Substitutions in a minibinder against a PAS domain-containing protein

The target is a PAS domain-containing protein from Alphaproteobacteria.

Target sequence: MSVTHQSLLDAMDGIAIVLDEELRISQIGKTNWEKFIDDNPPPQDAAPRNLTNESVVGLPITDFFAGDAVRATFGDLFKKVLGGARPAVQIDYRCDAPELRRDMRLSVSPIITGADKRYLLYQSVTLAVQQRPKLPLFCAPVADQEAEDILTLCAICARVAWPIGAPTGAREWIDSAEYYRRDGEEVAVISHGFFEECFARLQDED

Starting binder sequence: DLFEILDRLRASEEEAIKEGEELFERLMEAIPSPNRRAIIYYFFKDAIKPGIYRSKGEVKEEFRELLEKVDRRYERSRR

The two are predicted to dock like this:
Amino acid sequence: MSVTHQSLLDAMDGIAIVLDEELRISQIGKTNWEKFIDDNPPPQDAAPRNLTNESVVGLPITDFFAGDAVRATFGDLFKKVLGGARPAVQIDYRCDAPELRRDMRLSVSPIITGADKRYLLYQSVTLAVQQRPKLPLFCAPVADQEAEDILTLCAICARVAWPIGAPTGAREWIDSAEYYRRDGEEVAVISHGFFEECFARLQDED
Amino acid sequence: DLFEILDRLRASEEEAIKEGEELFERLMEAIPSPNRRAIIYYFFKDAIKPGIYRSKGEVKEEFRELLEKVDRRYERSRR
Repeated sequence: MSVTHQSLLDAMDGIAIVLDEELRISQIGKTNWEKFIDDNPPPQDAAPRNLTNESVVGLPITDFFAGDAVRATFGDLFKKVLGGARPAVQIDYRCDAPELRRDMRLSVSPIITGADKRYLLYQSVTLAVQQRPKLPLFCAPVADQEAEDILTLCAICARVAWPIGAPTGAREWIDSAEYYRRDGEEVAVISHGFFEECFARLQDED
Repeated sequence: DLFEILDRLRASEEEAIKEGEELFERLMEAIPSPNRRAIIYYFFKDAIKPGIYRSKGEVKEEFRELLEKVDRRYERSRR
């Protein structure tokens, strides 16, 4: 009796995923995957059809990211790791729920097989969780798509660009809880993007 | 420079339309990496869409035309 690849993935902390050379999900650690999805439904307006177990194998990992610019940015980072242009990715980021601040760490590293095929180990672990009053920003969307405006949320730090509709050069990136303390309105549409400093740090070679 | 122009597009400044189109063209021509061209493309789309929502009348149509030009130029860069 031997330790299988699946049993190792199942024993890993957090969300553990093996990505193939096309950045598609090849294997998942099943122990934590279903619990995480149950506890953290995707924030997108479309209900996920089959996010449990075998149904996600074969999907691009970037399907689970929100925002086209965000998907393209992380896809580029992961391709660099896969191709050896970058040794790994390690990013501390926010993955909040309505009542929870969650500080997470994403690690992506290469797996090199005996056939010179390169896979990636994608692992996201929770660093800290803090309870807080509910922030509607992180709830599932309930408003009509004809909203008056669009709120931009950073994929890394969870800050929002405020004020909405600010004149040229006047916007700032504030904590999402601060947005509501400033009497920010609930908006129907969230645009997922990057605070400039967070994007710059992602591009740093260090 | 880039993020400044994007902010002006988000704020639906009519003057930023020409500047944005010119900057986008320069970046599509100058950037050799297809992946990096895609990132820039989506940055522009993410700025132009709020510009469309926030603008009215003829300015809104100018922003829609900018989006169409950006889409076509990006597709051409993909060969």

All structures and effects described here are computational predictions, assessed at the binding interface, and none has been measured.

The first mutant is Glu13→Arg/Tyr42→His/Asp46→Asn. In the starting binder, Glu13 hydrogen-bonds to target Thr168, Tyr42 rests on target Asp68 and Ala69, and Asp46 grazes target Ala69, Ser191 and His192. The predicted effect is strongly negative. No reliable binding pose emerges, so the damage cannot be traced to any one substitution.

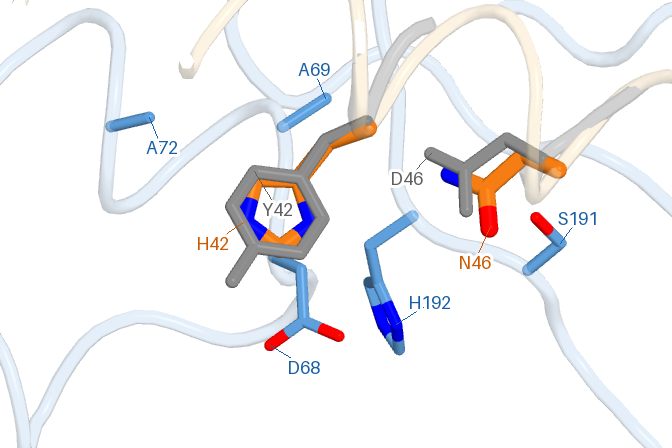
Tyr42→His and Asp46→Asn, overlaid on the earlier pose near target Asp68, Ala69, Ser191 and His192, with old side chains gray, new ones orange and target residues blue. The close-ups each come from a single predicted structure, whose polar contacts are dashed; the text counts only contacts that most of the models share.

Ser33→Asp/Arg36→Glu/Tyr53→Asn changes two binder residues with no lasting target contact, along with Tyr53, which lies against target Ile150. It is predicted to be strongly beneficial and becomes the current lead. Glu36 forms a salt bridge with target Lys80, and Asn53 hydrogen-bonds to the backbone of target Ala147. These polar pairings may outweigh the cost of placing both new acids near target Asp76.

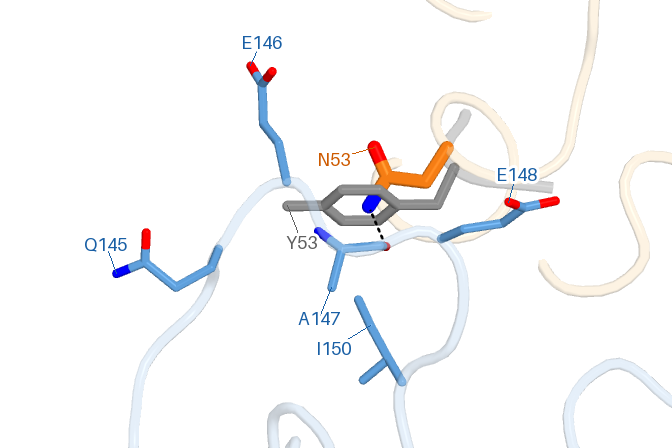
Tyr53→Asn beside target Gln145, Glu146, Ala147, Glu148 and Ile150.

In Phe3→His/Ile39→Val/Asn53→Asp, the original Phe3 contacts target Glu196 and Phe199, Ile39 contacts target Ala72, Thr73, Asp76 and Phe199, and Asn53 holds the target's Ala147 backbone. The mutant is predicted to be severely deleterious. Its placement is uncertain, but weaker aromatic packing or an added charge beside an acidic target loop could be responsible.

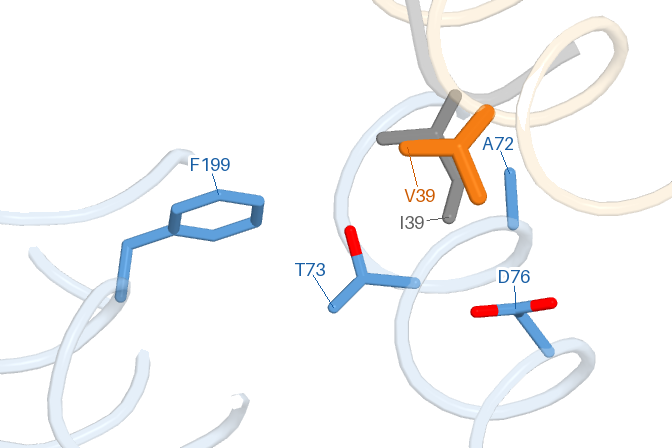
Ile39→Val with target Ala72, Thr73, Asp76 and Phe199.

Ile40→Val shortens a residue in the binder's third helix that makes no sustained target contact. The change is predicted to be neutral and is not kept. Val40 also stays clear of the target, although binder Ala11 loses its contact with target Pro167.

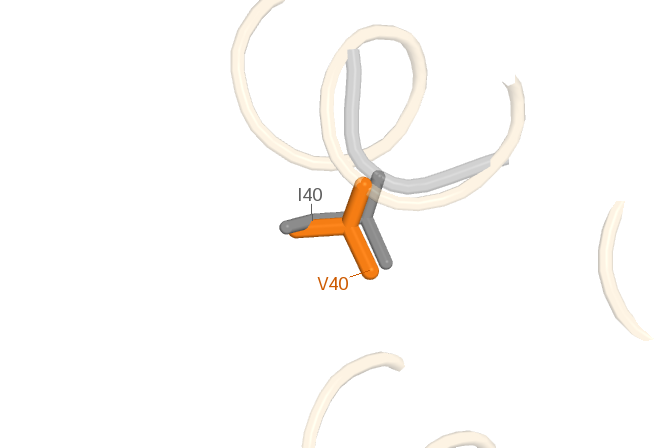
Ile40→Val, with no target residue near enough to draw.

Arg8→Met, in the binder's first helix, replaces a side chain that only brushes target Thr168. The predicted effect is positive, making this the current lead. Met8 packs against Thr168, probably because a flexible, uncharged chain suits the threonine's methyl group. Elsewhere, binder Asn53 gains a hydrogen bond to the backbone of target Gln145.

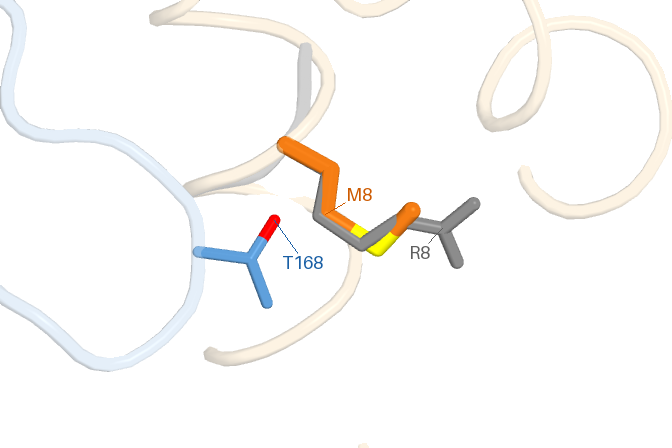
Arg8→Met next to target Thr168.

Asp33→Ser/Phe43→His/Asn53→Arg removes an acid near target Asp76, a ring lying on target Ala69, Phe194 and Phe199, and an amide bonded to the target backbone at Gln145 and Ala147. The result is predicted to be neutral, and the lead stands. The binder adopts a different pose, with Ser33 hydrogen-bonded to target Thr152 and Ser191, His43 bonded to target Thr73, and Arg53 free. The new contacts may offset those lost.

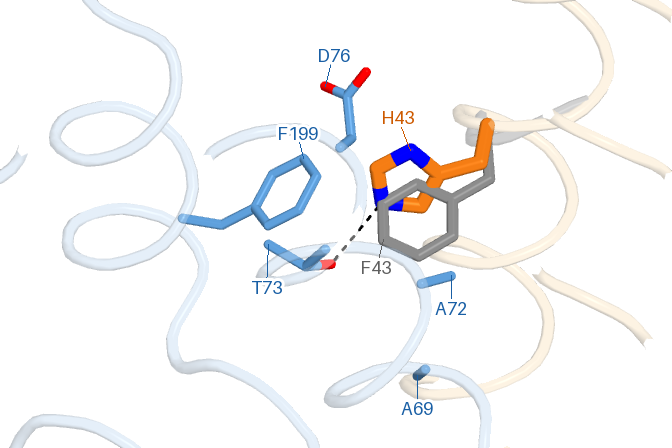
Phe43→His near target Ala69, Ala72, Thr73, Asp76 and Phe199, with the old binder overlaid on the new pose.

Next comes Ala11→Gly/Ile40→Leu/Asn53→Tyr. Binder Ala11 skims target Gly165 to Pro167, Ile40 is away from the target, and Asn53 makes its backbone bonds. The predicted effect is sharply negative. Tyr53 lies along target Glu146 to Glu148 without those bonds, while Gly11 and Leu40 have no steady partner. Both the lost bonds and glycine's tendency to loosen a helix may contribute.

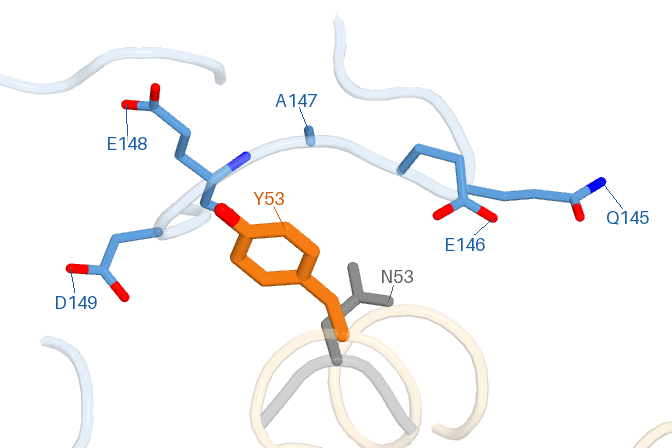
Asn53→Tyr along target Gln145 to Asp149.

Asn35→Ser/Ala38→Val/Phe43→Leu alters the third helix, where Asn35 touches target Asp76 and hydrogen-bonds to target Lys79, Ala38 grazes target Ala72, and Phe43 meets target Ala69, Phe194 and Phe199. It is predicted to be deleterious. Ser35 loses the Lys79 bond, Leu43 no longer reaches Phe194, and Val38 adds no packing. These losses may matter in this combination, as may valine's poor fit to helices.

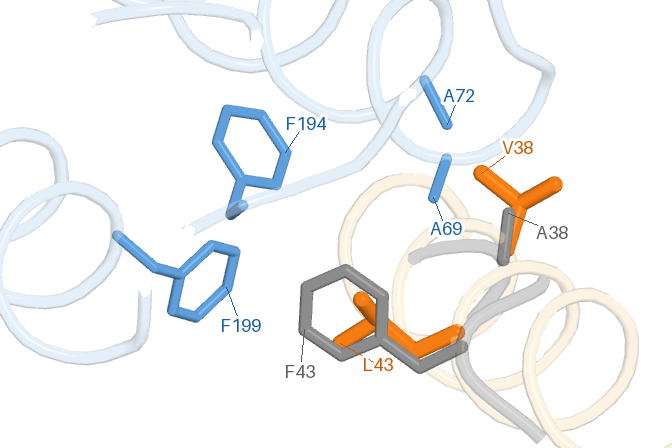
Phe43→Leu and Ala38→Val with target Ala69, Ala72, Phe194 and Phe199.

Phe3→Asn/Asn35→Lys/Asn53→Ile replaces the ring on target Glu196 and Phe199 and the amides bonded to target Lys79 and the Gln145–Ala147 backbone. A large negative effect is predicted. No dependable pose is found, though asparagine offers little hydrophobic surface, lysine could repel Lys79, and an isoleucine side chain cannot hydrogen-bond.

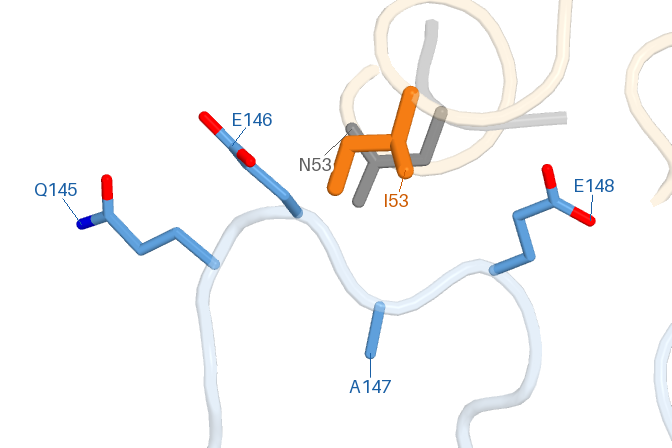
Asn53→Ile, overlaid on the earlier pose beside target Gln145 to Glu148.

Phe3→Tyr/Met8→Ile/Ala38→Leu changes binder residues that meet target Glu196 and Phe199, Thr168 and, faintly, Ala72, respectively. This mutant is predicted to be highly deleterious. Tyr3 keeps Glu196 but loses Phe199, and Ile8 scarcely reaches Thr168. Leu38 does pack on Ala72, apparently too little to compensate.

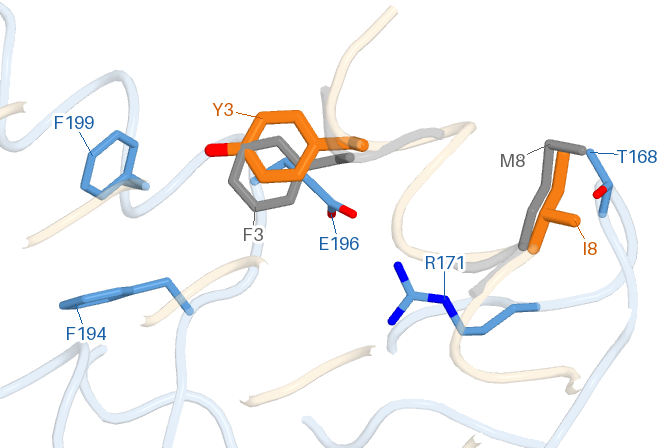
Phe3→Tyr and Met8→Ile with target Thr168, Arg171, Phe194, Glu196 and Phe199.

In Asp7→Ala/Asn35→Lys/Glu36→Gln, the outgoing Asp7 and Glu36 form salt bridges with target Arg171 and Lys80, and Asn35 bonds to target Lys79. The predicted effect is strongly negative. The binder cannot be placed with confidence, perhaps because it loses acids and gains a lysine opposite basic target residues.

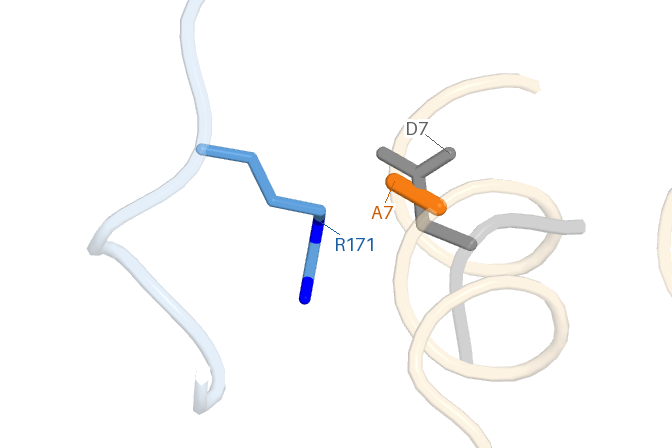
Asp7→Ala beside target Arg171.

Arg54→His alone replaces the binder's salt-bridge partner for target Asp149. It is predicted to be markedly deleterious. His54 settles on target Ile150, and neighboring binder Asn53 loses its hold on target Gln145 and Glu146. In this background, the shorter, largely uncharged ring seems not to make up for the lost polar contacts.

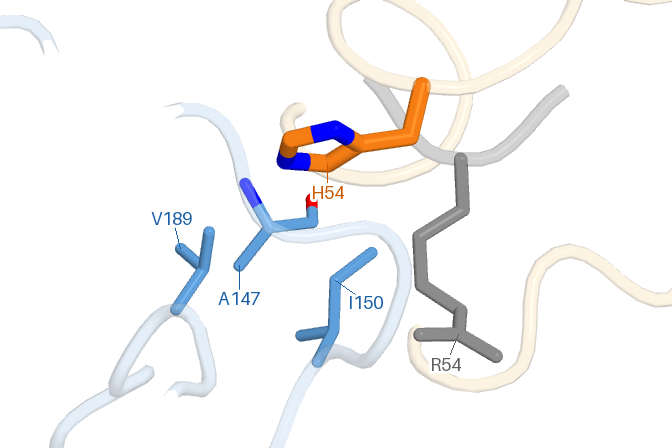
Arg54→His near target Ala147, Ile150 and Val189, with the old binder overlaid on the new pose.

Ile39→Val, now tested alone, trims the residue lying on target Ala72, Thr73, Asp76 and Phe199. It is predicted to be beneficial and becomes the current lead. Val39 keeps Ala72 and Phe199, and binder Glu36 now packs against target Lys80, although binder Asn35 loses its Lys79 bond and Pro50 leaves target Ile150. A smaller side chain may let the helix seat better, but the contacts do not clearly explain the gain.

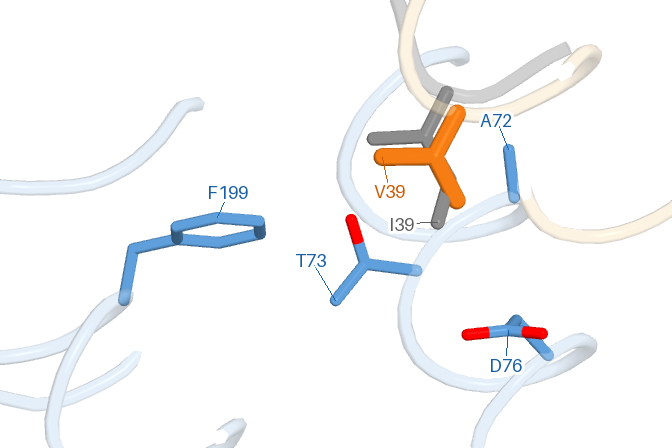
Ile39→Val with target Ala72, Thr73, Asp76 and Phe199.

Phe43→Ala/Arg54→Leu/Lys56→His follows. In the current lead, Phe43 contacts target Phe194 and Phe199, Arg54 rests on target Gly165, and Lys56 has no regular partner. The predicted effect is heavily negative. No credible pose results, possibly because alanine leaves a gap against the target's aromatic rings.

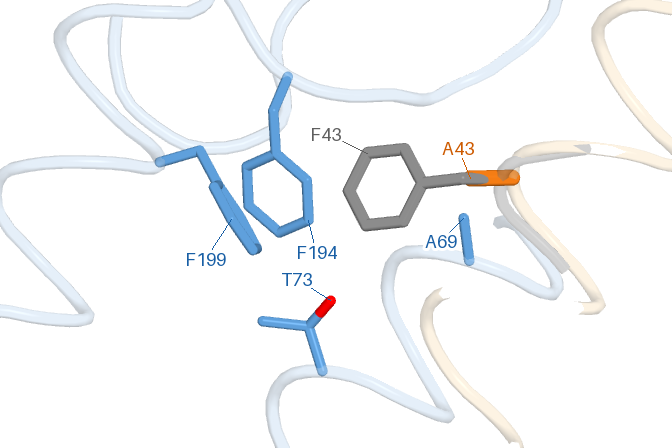
Phe43→Ala, overlaid on the earlier pose near target Ala69, Thr73, Phe194 and Phe199.

Asp7→Arg/Lys49→Tyr/Arg54→His affects the salt bridge to target Arg171 and the contacts with target Gln145 and Gly165, respectively. It is predicted to be strongly deleterious. The pose is unresolved, but repulsion between binder Arg7 and target Arg171 is a plausible contributor.

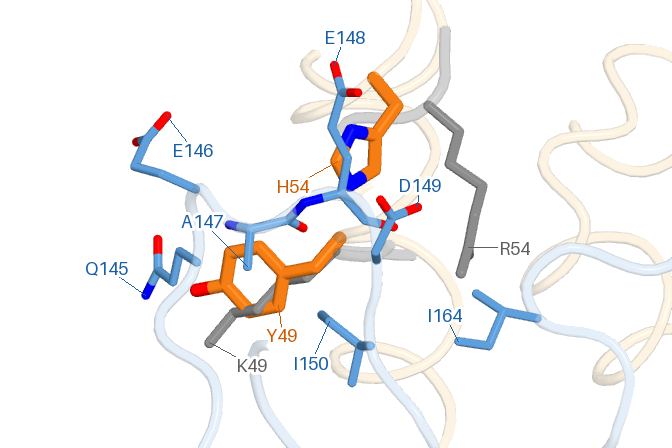
Arg54→His and Lys49→Tyr, overlaid on the earlier pose beside target Gln145 to Ile150 and Ile164.

In Asp7→Ser/Arg10→Lys/Asn35→Ser, the original Asp7 pairs with target Arg171, Arg10 sits near that same positive charge, and Asn35 touches target Asp76 and Lys79. The mutant is predicted to be neutral and is not carried forward. Ser7 gives up the salt bridge, Lys10 hydrogen-bonds to target Thr152, and Ser35 keeps only Asp76. The new bond and reduced like-charge crowding may balance the losses.

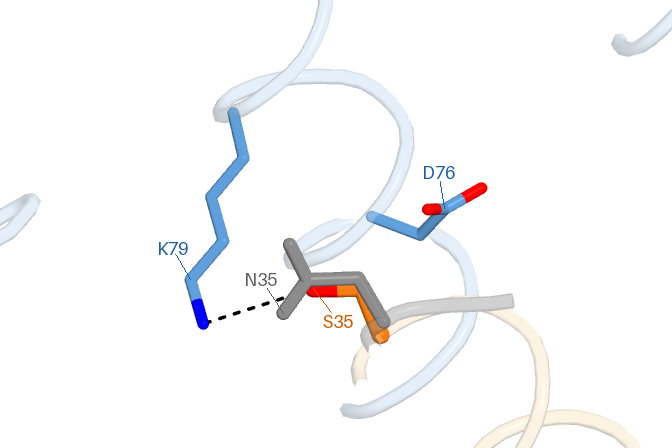
Asn35→Ser with target Asp76 and Lys79.

Phe43→Leu/Pro50→Val/Arg54→His replaces the ring on target Phe194 and Phe199, a proline now out of contact, and the arginine on target Gly165. The predicted effect is positive, and the mutant becomes the current lead. Leu43 contacts target Ala69 and Phe199, while binder Phe3 picks up target Phe194. Val50 and His54 both pack on target Ile150, and His54 hydrogen-bonds to its backbone. Leu43 and His54 each appeared in deleterious mutants, so context probably matters: here Phe194 stays covered, and Arg54 had already lost its salt bridge.

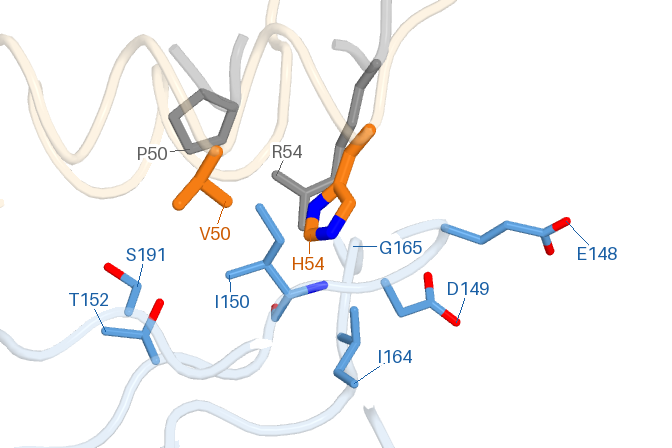
Arg54→His and Pro50→Val with target Glu148, Asp149, Ile150, Thr152, Ile164 and Gly165.

This last lead is the best design overall and is predicted to be a large improvement on the start. It carries Arg8→Met/Ser33→Asp/Arg36→Glu/Ile39→Val/Phe43→Leu/Pro50→Val/Tyr53→Asn/Arg54→His.

Final binder sequence: DLFEILDMLRASEEEAIKEGEELFERLMEAIPDPNERAVIYYLFKDAIKVGINHSKGEVKEEFRELLEKVDRRYERSRR

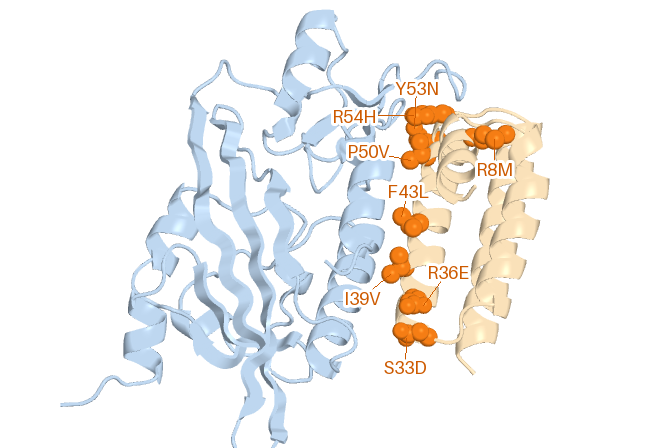
The final complex, with the target pale blue, the binder pale orange and side chains that differ from the start as orange spheres.

The predictions favor a hydrophobic cluster on target Ala69, Ala72, Phe194 and Phe199, supplied by binder Phe3, a compact valine at 39 and leucine or phenylalanine at 43. They favor methionine at binder position 8 against target Thr168, and acids at 7 and 36 facing target Arg171 and Lys80, although serine at 7 is tolerated in one combination. Along target Ala147 to Ile150, they favor nonpolar packing from Val50 and backbone hydrogen bonds from Asn53 and His54. Only the gains from Met8 and Val39 are isolated by single substitutions.

The predictions disfavor mutants that replace binder Phe3, shrink position 43 to alanine, or put a positive charge at 7 or 35, though each of these was tested only alongside other changes. They also disfavor introducing His54 alone while Arg54 still pairs with target Asp149.